The starting design was a 91-residue helical minibinder that laid its third and fourth helices against a DUF2218 domain-containing protein from Alphaproteobacteria, or possibly a single domain of it. All structures and binding effects described here came from computation, and none was measured.

Target: MTLFANAIRKSADDALALLPNQTASGVAQTGSASKYLQQLCKHWSHKAEASFDAHQGSVSFADGYRVSMTADDIHLNIQAETGHRGDITKWKDVIESHLIRFAFREDFKIKWAD

Starting design: GLPFDFEELMARPFESPEEAARAYRRHMQRLLQRAAGMSAEERFAFYKSIIQAYHRGRGRVPRRNRAGLLAFLNEVRRQFLAALDEIERQQ

Here is the predicted structure of the unmutated complex.
């Protein structure tokens, strides 16, 4: 990597640090929230930092993609976040597609907040 | 110019979040149109200036503007990173 490449990358990183984190909040109504939460966290535990129990969980990837969830008897609450170079729209799609696949026995939908 | 117009837009007391979101989408169209003839280096500097304008005006943004603003900033980030990627591919 050249000195020019280092300078432009640092300029980009400095600018991106001025932006707010990209975040999205979603809720799915399901009686199996704890199951899906634990499935997702376990699925990614060999690729990312994951911590979870029956009621809450989080997964953090080295590239800055993160998801946090809480589960009660009727709701799965989801918080998606990305780092400097991430794309929150793509991250939401990834999270959603995995949860839909886990929830193959029901009509699972996430309602994302604006 | 467009960075100043964006700062004014951020502070504007819109009647609804939907009105604000429409205004941000229109402003993004203006940015994309201005950028259409630019090189990757020019686009990088251009979108950096918009990010800097956000930083200057961030404390004056009414709550109603926030959702539309965040969507707008997501697209600015995407365009900025696309310009960076193009520059790096030219190395």
């Amino acid at each position: 990597m050249t000195l020019f490449a280092n300078a432009i990358r640092k300029s980009a990183d400095d600018a991106l640090a001025l932006l707010p984190n990209q975040t999205a909040s979603g809720v799915a109504q399901t009686g199996s929230a704890s199951k899906y939460l634990q499935q997702l966290c376990k699925h990614w535990s060999h690729k990312a930092e994951a911590s979870f129990d029956a009621h809450q969980g989080s997964v953090s990837f080295a590239d800055g993609y993160r998801v946090s969830m809480t589960a009660d008897d009727i709701h799965l609450n989801i918080q998606a976040e990305t780092g400097h170079r991430g794309d929150i729209t793509k991250w939401k799609d990834v999270i959603e597609s995995h949860l839909i696949r886990f929830a193959f026995r029901e009509d699972f939908k996430i309602k994302w907040a604006d | 110019g467009l960075p100043f117009d964006f700062e004014e837009l951020m502070a504007r007391p819109f009647e609804s979040p939907e009105e604000a979101a429409r205004a941000y989408r229109r402003h993004m169209q203006r940015l994309l149109q201005r950028a259409a003839g630019m090189s990757a280096e020019e686009r990088f500097a251009f979108y950096k200036s918009i990010i800097q304008a956000y930083h200057r005006g961030r404390g004056r943004v009414p709550r109603r503007n926030r959702a539309g603003l965040l969507a707008f900033l997501n697209e600015v980030r995407r365009q900025f990173l696309a310009a960076l990627d193009e520059i790096e591919r030219q190395q």

The binder's Phe44, Ile51, Phe80 and Leu84 covered a nonpolar helical face of the target that included Ile8, Ala12, Ala15 and Leu16. Its Tyr54, His55, Leu70 and Leu73 gathered around the target's Leu18, Leu19 and Pro20, where that helix gave way to a loop. Polar links ran from binder Lys48 to target Ser11, Arg77 to Gln22 and the Pro20 backbone, Arg78 to Asp87, and Glu88 to Arg9. Each step made swaps in the binder and was compared with the reference, the best design up to that point.

Step 1 was Q52L/N74Q. Gln52, on helix 3, had grazed the target's Leu18, and Asn74, on helix 4, had brushed its Gln22 and Ile88. Predicted binding was essentially unchanged, and the reference stayed. Leu52 remained peripheral, while the longer Gln74 settled against Gln22. Elsewhere, binder Ile87 reached target Ile8 and binder Phe44 left Ser11, so small gains and losses may have cancelled.

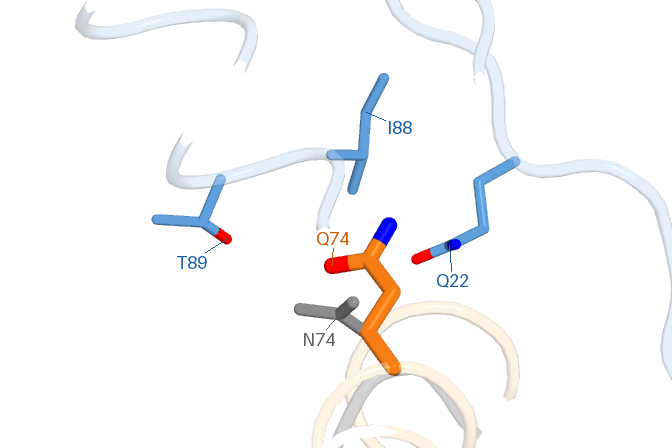
N74Q beside target Gln22, Ile88 and Thr89, with the old side chain gray, the new one orange and the target's residues blue. Only one of the repeated predictions is pictured each time, with dashes for its possible hydrogen bonds; the discussion ignores those that don't recur across predictions.

Step 2, Y24F/E41Q, changed Tyr24 on helix 2 and Glu41 on helix 3, neither in regular contact with the target. The variant was predicted to bind about as well as the reference and was set aside. The new residues also stayed clear of the target, which probably explained why removing a hydroxyl and a charge mattered so little.

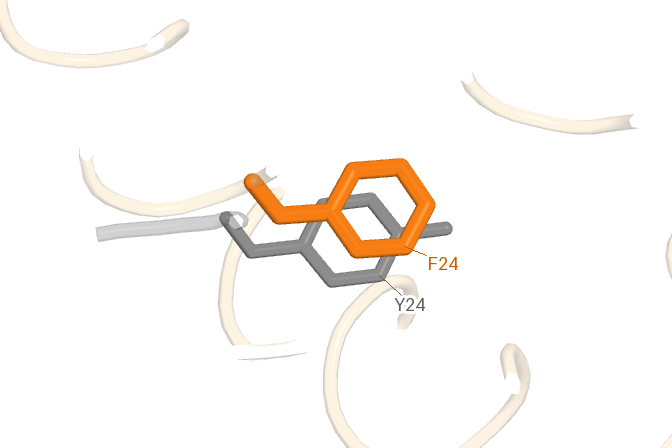
Y24F, with no target residue close enough to be drawn.

In step 3, Y54D/L81A replaced Tyr54, which lay against the target's Leu19 and Pro20, and Leu81, which met its Leu16 and Arg85. Modelled binding held level, and neither swap was kept. Asp54 only skimmed its old partners, Ala81 fell out of reach, and binder Ile51 lost Leu18. A new hydrogen bond from binder Arg58 to the target's Leu18 backbone may have offset some of the lost packing.

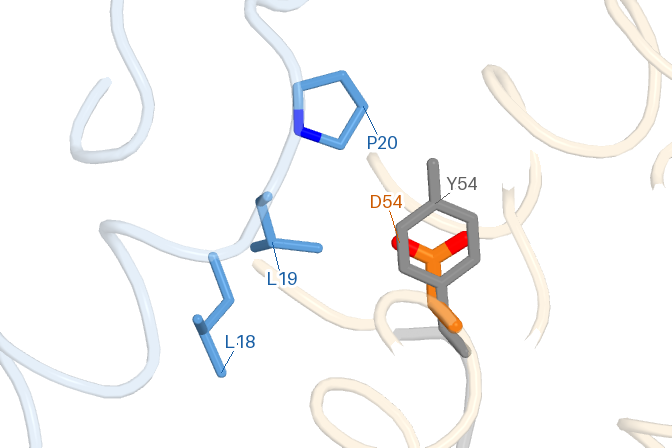
Y54D with target Leu18, Leu19 and Pro20.

Step 4 tried A67N/N74E on helix 4. Ala67 had no lasting target contact, and Asn74 sat loosely by the target's Gln22 and Ile88. The prediction showed no real difference, leaving the reference in place. Asn67 grazed target Asp114 and Glu74 grazed Ile88 and Thr89, apparently too lightly to count.

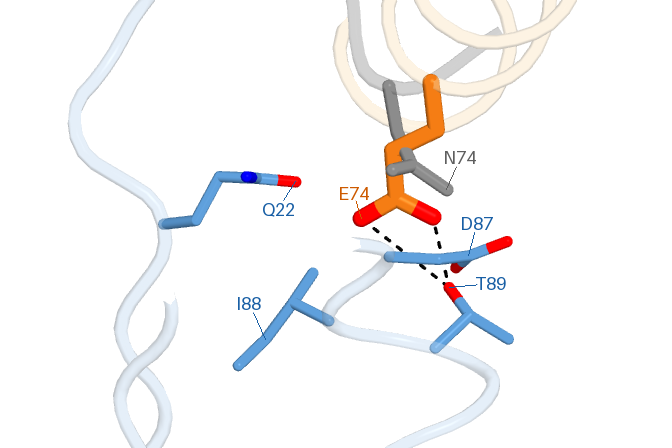
N74E near target Gln22, Asp87, Ile88 and Thr89.

R78L/E88F, in step 5, changed the residues that formed salt bridges, Arg78 with the target's Asp87 and Glu88 with its Arg9. This design was expected to bind much like the reference, and it was not adopted. Leu78 made no sustained contact and binder Leu81 lost Arg85, but the Phe88 ring spread across target Ala5, Ile8 and Arg9. The ring may have compensated, or the bridges may have been worth little, as is common when they are exposed to water.

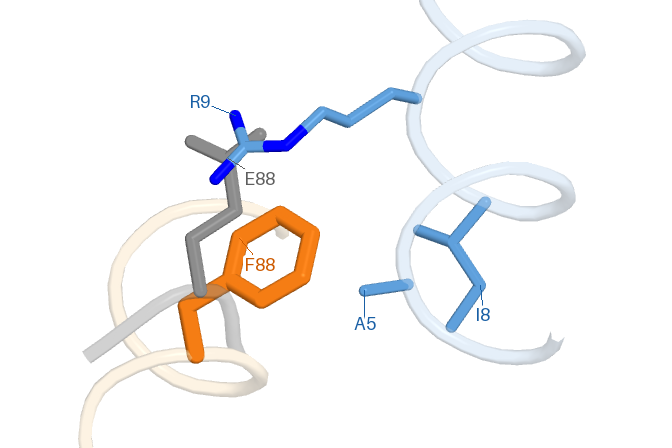
E88F against target Ala5, Ile8 and Arg9.

Step 6 made L73T/Q91Y. Leu73 had rested on the target's Leu19 and Pro20, and the terminal Gln91 on its Phe4. Computed binding hardly moved, so the reference stood. The shorter Thr73 kept only Leu19, and Tyr91 met Phe4 as the glutamine had, suggesting some latitude at both positions.

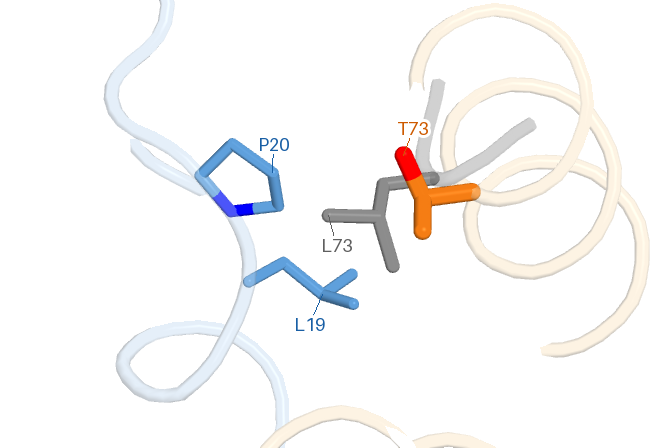
L73T with target Leu19 and Pro20.

For step 7 the swaps were K48L/L84I. Lys48, on helix 3, had hydrogen-bonded to the target's Ser11, and Leu84, on helix 4, had covered its Ile8 and Ala12. The pair was predicted to be roughly neutral and was dropped. Leu48 could not form the hydrogen bond and merely brushed Ala15, while Ile84 retained only Ala12. The binder's Phe44, Leu73 and Gln91 shed contacts too. The contacts did not explain why these losses cost so little.

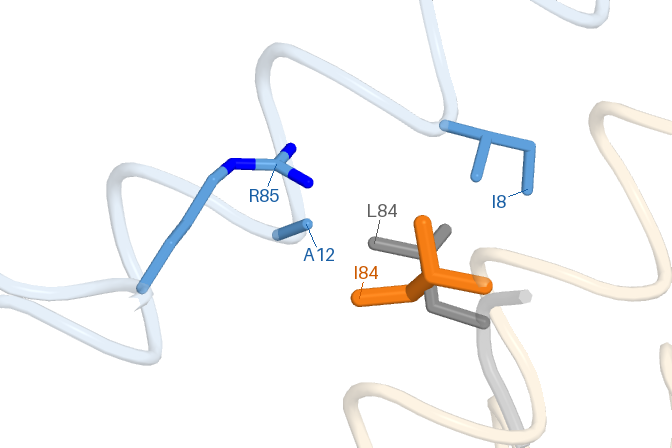
L84I beside target Ile8, Ala12 and Arg85.

Step 8, I51L/H55A, altered neighbors on helix 3. Ile51 had nestled among the target's Ala15, Leu18 and Leu19, with His55 also on Leu18. Predicted affinity stayed about the same, and the starting design remained the reference. Leu51 gave up Leu18, though even the small Ala55 still touched it. Binder Leu73 lost Pro20, while Arg58 bonded to the target's Leu18 backbone and Glu88 leaned against Arg9, perhaps balancing the changes.

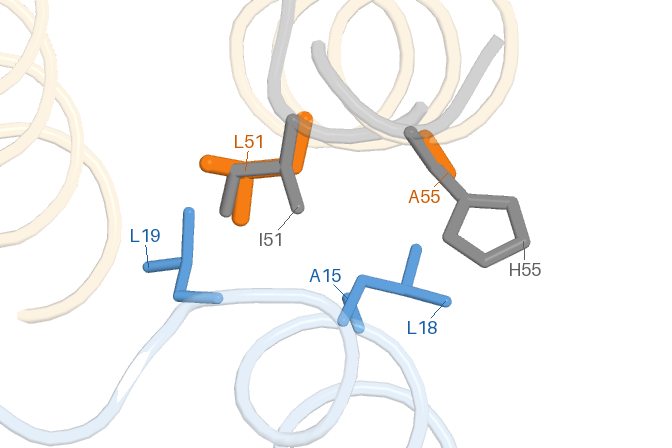
I51L and H55A around target Ala15, Leu18 and Leu19.

Step 9 introduced F6L/L84E. Phe6 lay on helix 1, off the interface, and Leu84 contacted the target's Ile8 and Ala12. The result was predicted to bind more tightly and became the reference. Leu6 stayed away from the target. Glu84 kept Ala12 and formed a salt bridge with target Arg85. Glutamate plausibly suited this border between a nonpolar face and a charged loop, with its carbon stem on the alanine and its carboxylate by the arginine. F6L was never tested separately, however, so the gain belonged to the pair.

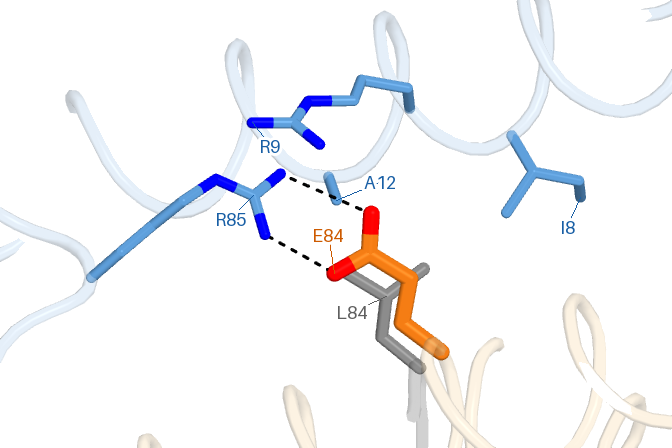
L84E among target Ile8, Arg9, Ala12 and Arg85.

On that background, step 10 applied E8A/N74Q. The binder's Glu8, on helix 1, made no persistent contact, and Asn74 lightly touched the target's Gln22, Ile88 and Thr89. Tighter binding was predicted, and both swaps were carried forward into a new reference. Ala8 remained outside the interface, while Gln74 took over from binder Arg77 in hydrogen-bonding to Gln22. Its extra methylene probably brought the amide within range. Yet N74Q had brought neither that bond nor a gain in step 1, so the benefit may have depended on the new background or on E8A.

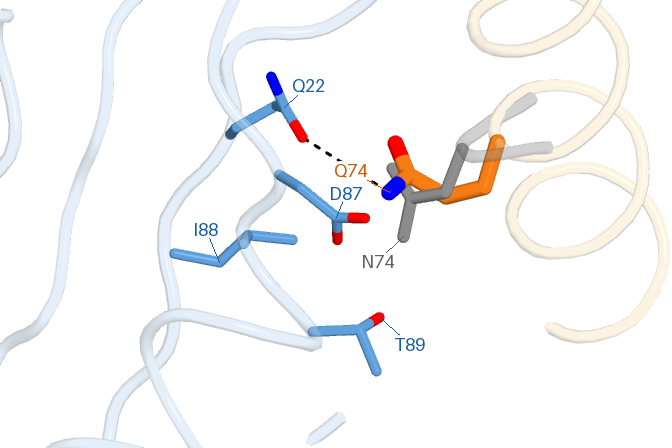
N74Q with target Gln22, Asp87, Ile88 and Thr89.

Step 11 was K48M/R77S. Lys48 still bonded to the target's Ser11, and Arg77 now lay along its Leu19 and Gln22 while hydrogen-bonding to the His84 backbone. The variant was predicted to bind far more weakly and was discarded. It could not be placed reliably on the target, so its contacts were unknown. Since Lys48 had been replaced harmlessly in step 7, albeit in an earlier design, suspicion fell on serine being too short to do the work of Arg77.

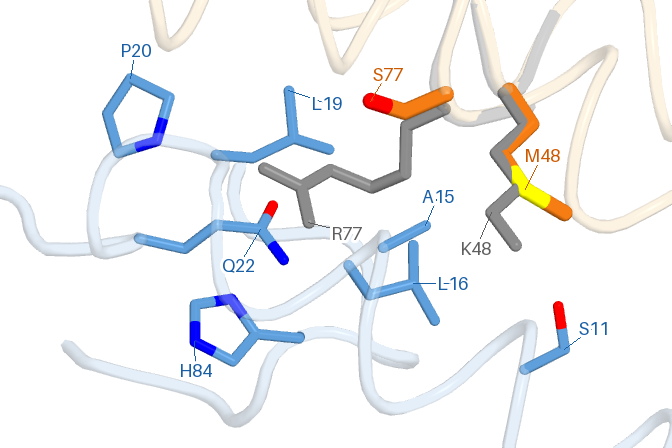
R77S and K48M, laid onto the earlier design's pose, with target Ser11, Ala15, Leu16, Leu19, Pro20, Gln22 and His84.

In step 12, Y54E/L81M exchanged the ring on the target's Leu19 and Pro20 and the leucine against its Leu16 and Arg85. Predicted binding became much weaker, and the reference was retained. No trustworthy arrangement of the complex emerged. A charge beside nonpolar residues could have been costly, but aspartate and alanine at these positions had been tolerated in step 3, so the cause remained unclear.

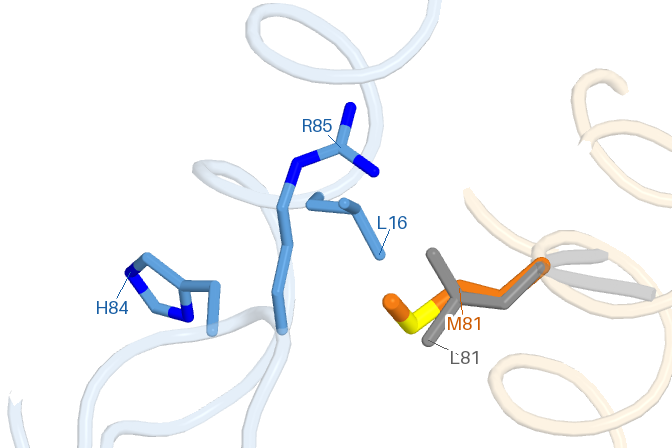
L81M, laid onto the earlier design's pose, with target Leu16, His84 and Arg85.

Step 13 put threonine at two helix 4 sites with L70T/R77T. Leu70 had touched the target's Pro20, and Arg77 had spanned its Leu19, Gln22 and His84. This design, too, was predicted to bind far more weakly and was rejected. Its position on the target was too uncertain to read contacts from. Together with step 11, it suggested that position 77 needed arginine's reach, although losing Leu70 or adding threonines, which favor helices poorly, could have contributed.

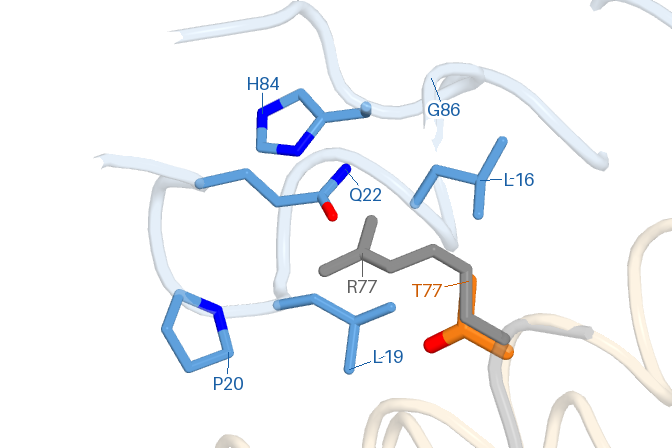
R77T, laid onto the earlier design's pose, with target Leu16, Leu19, Pro20, Gln22, His84 and Gly86.

K48N/L81E followed in step 14, replacing the hydrogen-bond partner of the target's Ser11 and the leucine on its Leu16 and Arg85. The computation pointed to much weaker binding, and the swaps were left behind. The binder shifted on the target, with Asn48 now against Ile8 and Glu81 only glancing off Arg85. Alanine at position 81 had been tolerated earlier, so a charge near Leu16 seemed likelier to be the trouble than lost bulk, though K48N could not be excluded.

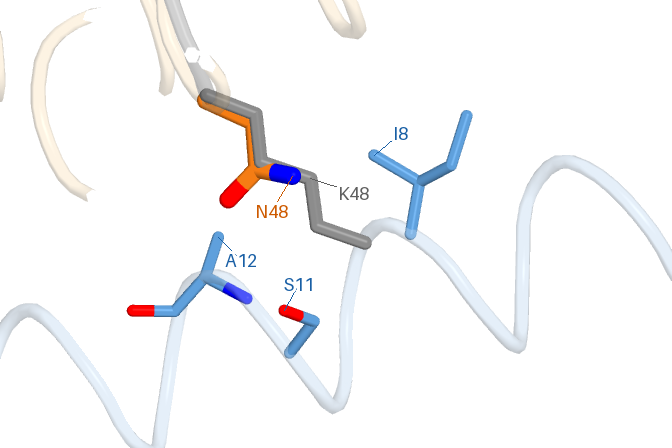
K48N, with the old binder laid onto the new pose, near target Ile8, Ser11 and Ala12.

Step 15 combined I51L/Q74D. Ile51 sat among the target's Ala15, Leu18 and Leu19, and Gln74 hydrogen-bonded to its Gln22. The variant was predicted to bind more weakly, so the reference held. Leu51 again lost Leu18, and Asp74 only skimmed Gln22 and Thr89, while binder Arg77 resumed its bond to Gln22. Because I51L had been part of a neutral pair in step 8, the shorter, charged Asp74 was the more probable cause.

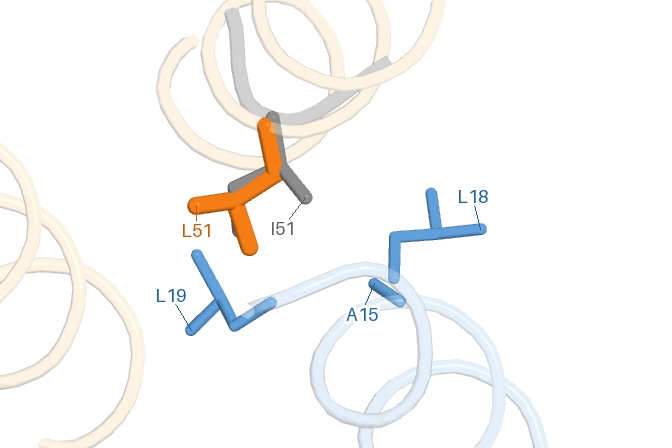
I51L with target Ala15, Leu18 and Leu19.

Step 16 tested F44L/E84W. Phe44, on helix 3, covered the target's Ile8, Ser11 and Ala12, and Glu84 touched Ala12 and paired with Arg85. Far weaker binding was predicted, and the swaps were not kept. Leu44 no longer held the target. Trp84 lay across Arg9, Ala12 and Leu16 but could not make the salt bridge, and the binder's Ile51, Leu81 and Ile87 also lost contacts. The bulky indole may have pushed the helices away just as the Phe44 anchor was removed.

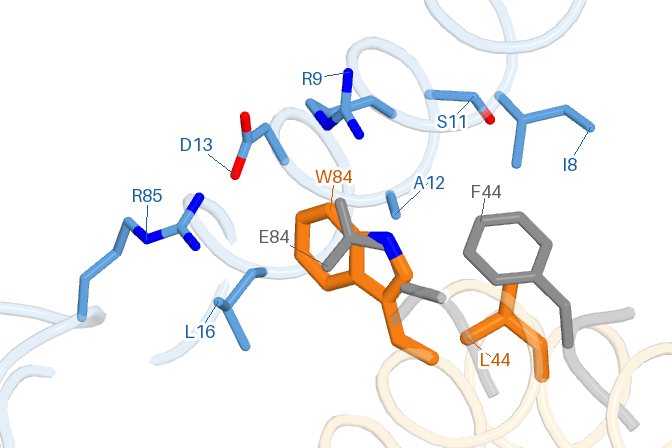
E84W and F44L with target Ile8, Arg9, Ser11, Ala12, Asp13, Leu16 and Arg85.

The best design overall came from step 10 and carried F6L/E8A/N74Q/L84E. It was predicted to bind far more tightly than the starting design, with a confidently modelled interface.

Final design: GLPFDLEALMARPFESPEEAARAYRRHMQRLLQRAAGMSAEERFAFYKSIIQAYHRGRGRVPRRNRAGLLAFLQEVRRQFLAAEDEIERQQ

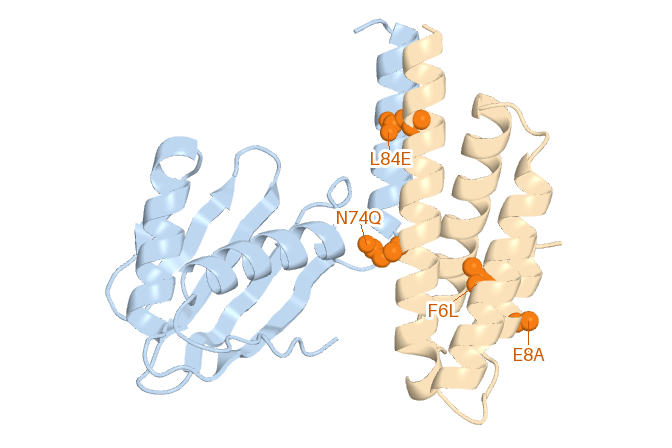
The whole final complex, with the target pale blue, the binder pale orange and the side chains that differ from the start as orange spheres.

For this target, the predictions favored nonpolar cover for the helical face from Ile8 to Leu19 and for Pro20, supplied by the binder's Phe44, Ile51, Tyr54, Leu70, Leu73, Phe80 and Leu81. Beside that patch they favored long polar side chains: Gln74 for the target's Gln22, Arg77 for its Leu19 and His84 backbone, and Glu84 for its Arg85. Binder positions 52, 55, 78, 88 and 91 looked more forgiving, at least in the starting design. The changes to avoid were short side chains at 77, aspartate at 74, and the pairs Y54E/L81M, K48N/L81E and F44L/E84W. Since every swap had a partner, these preferences for individual positions remained inferences.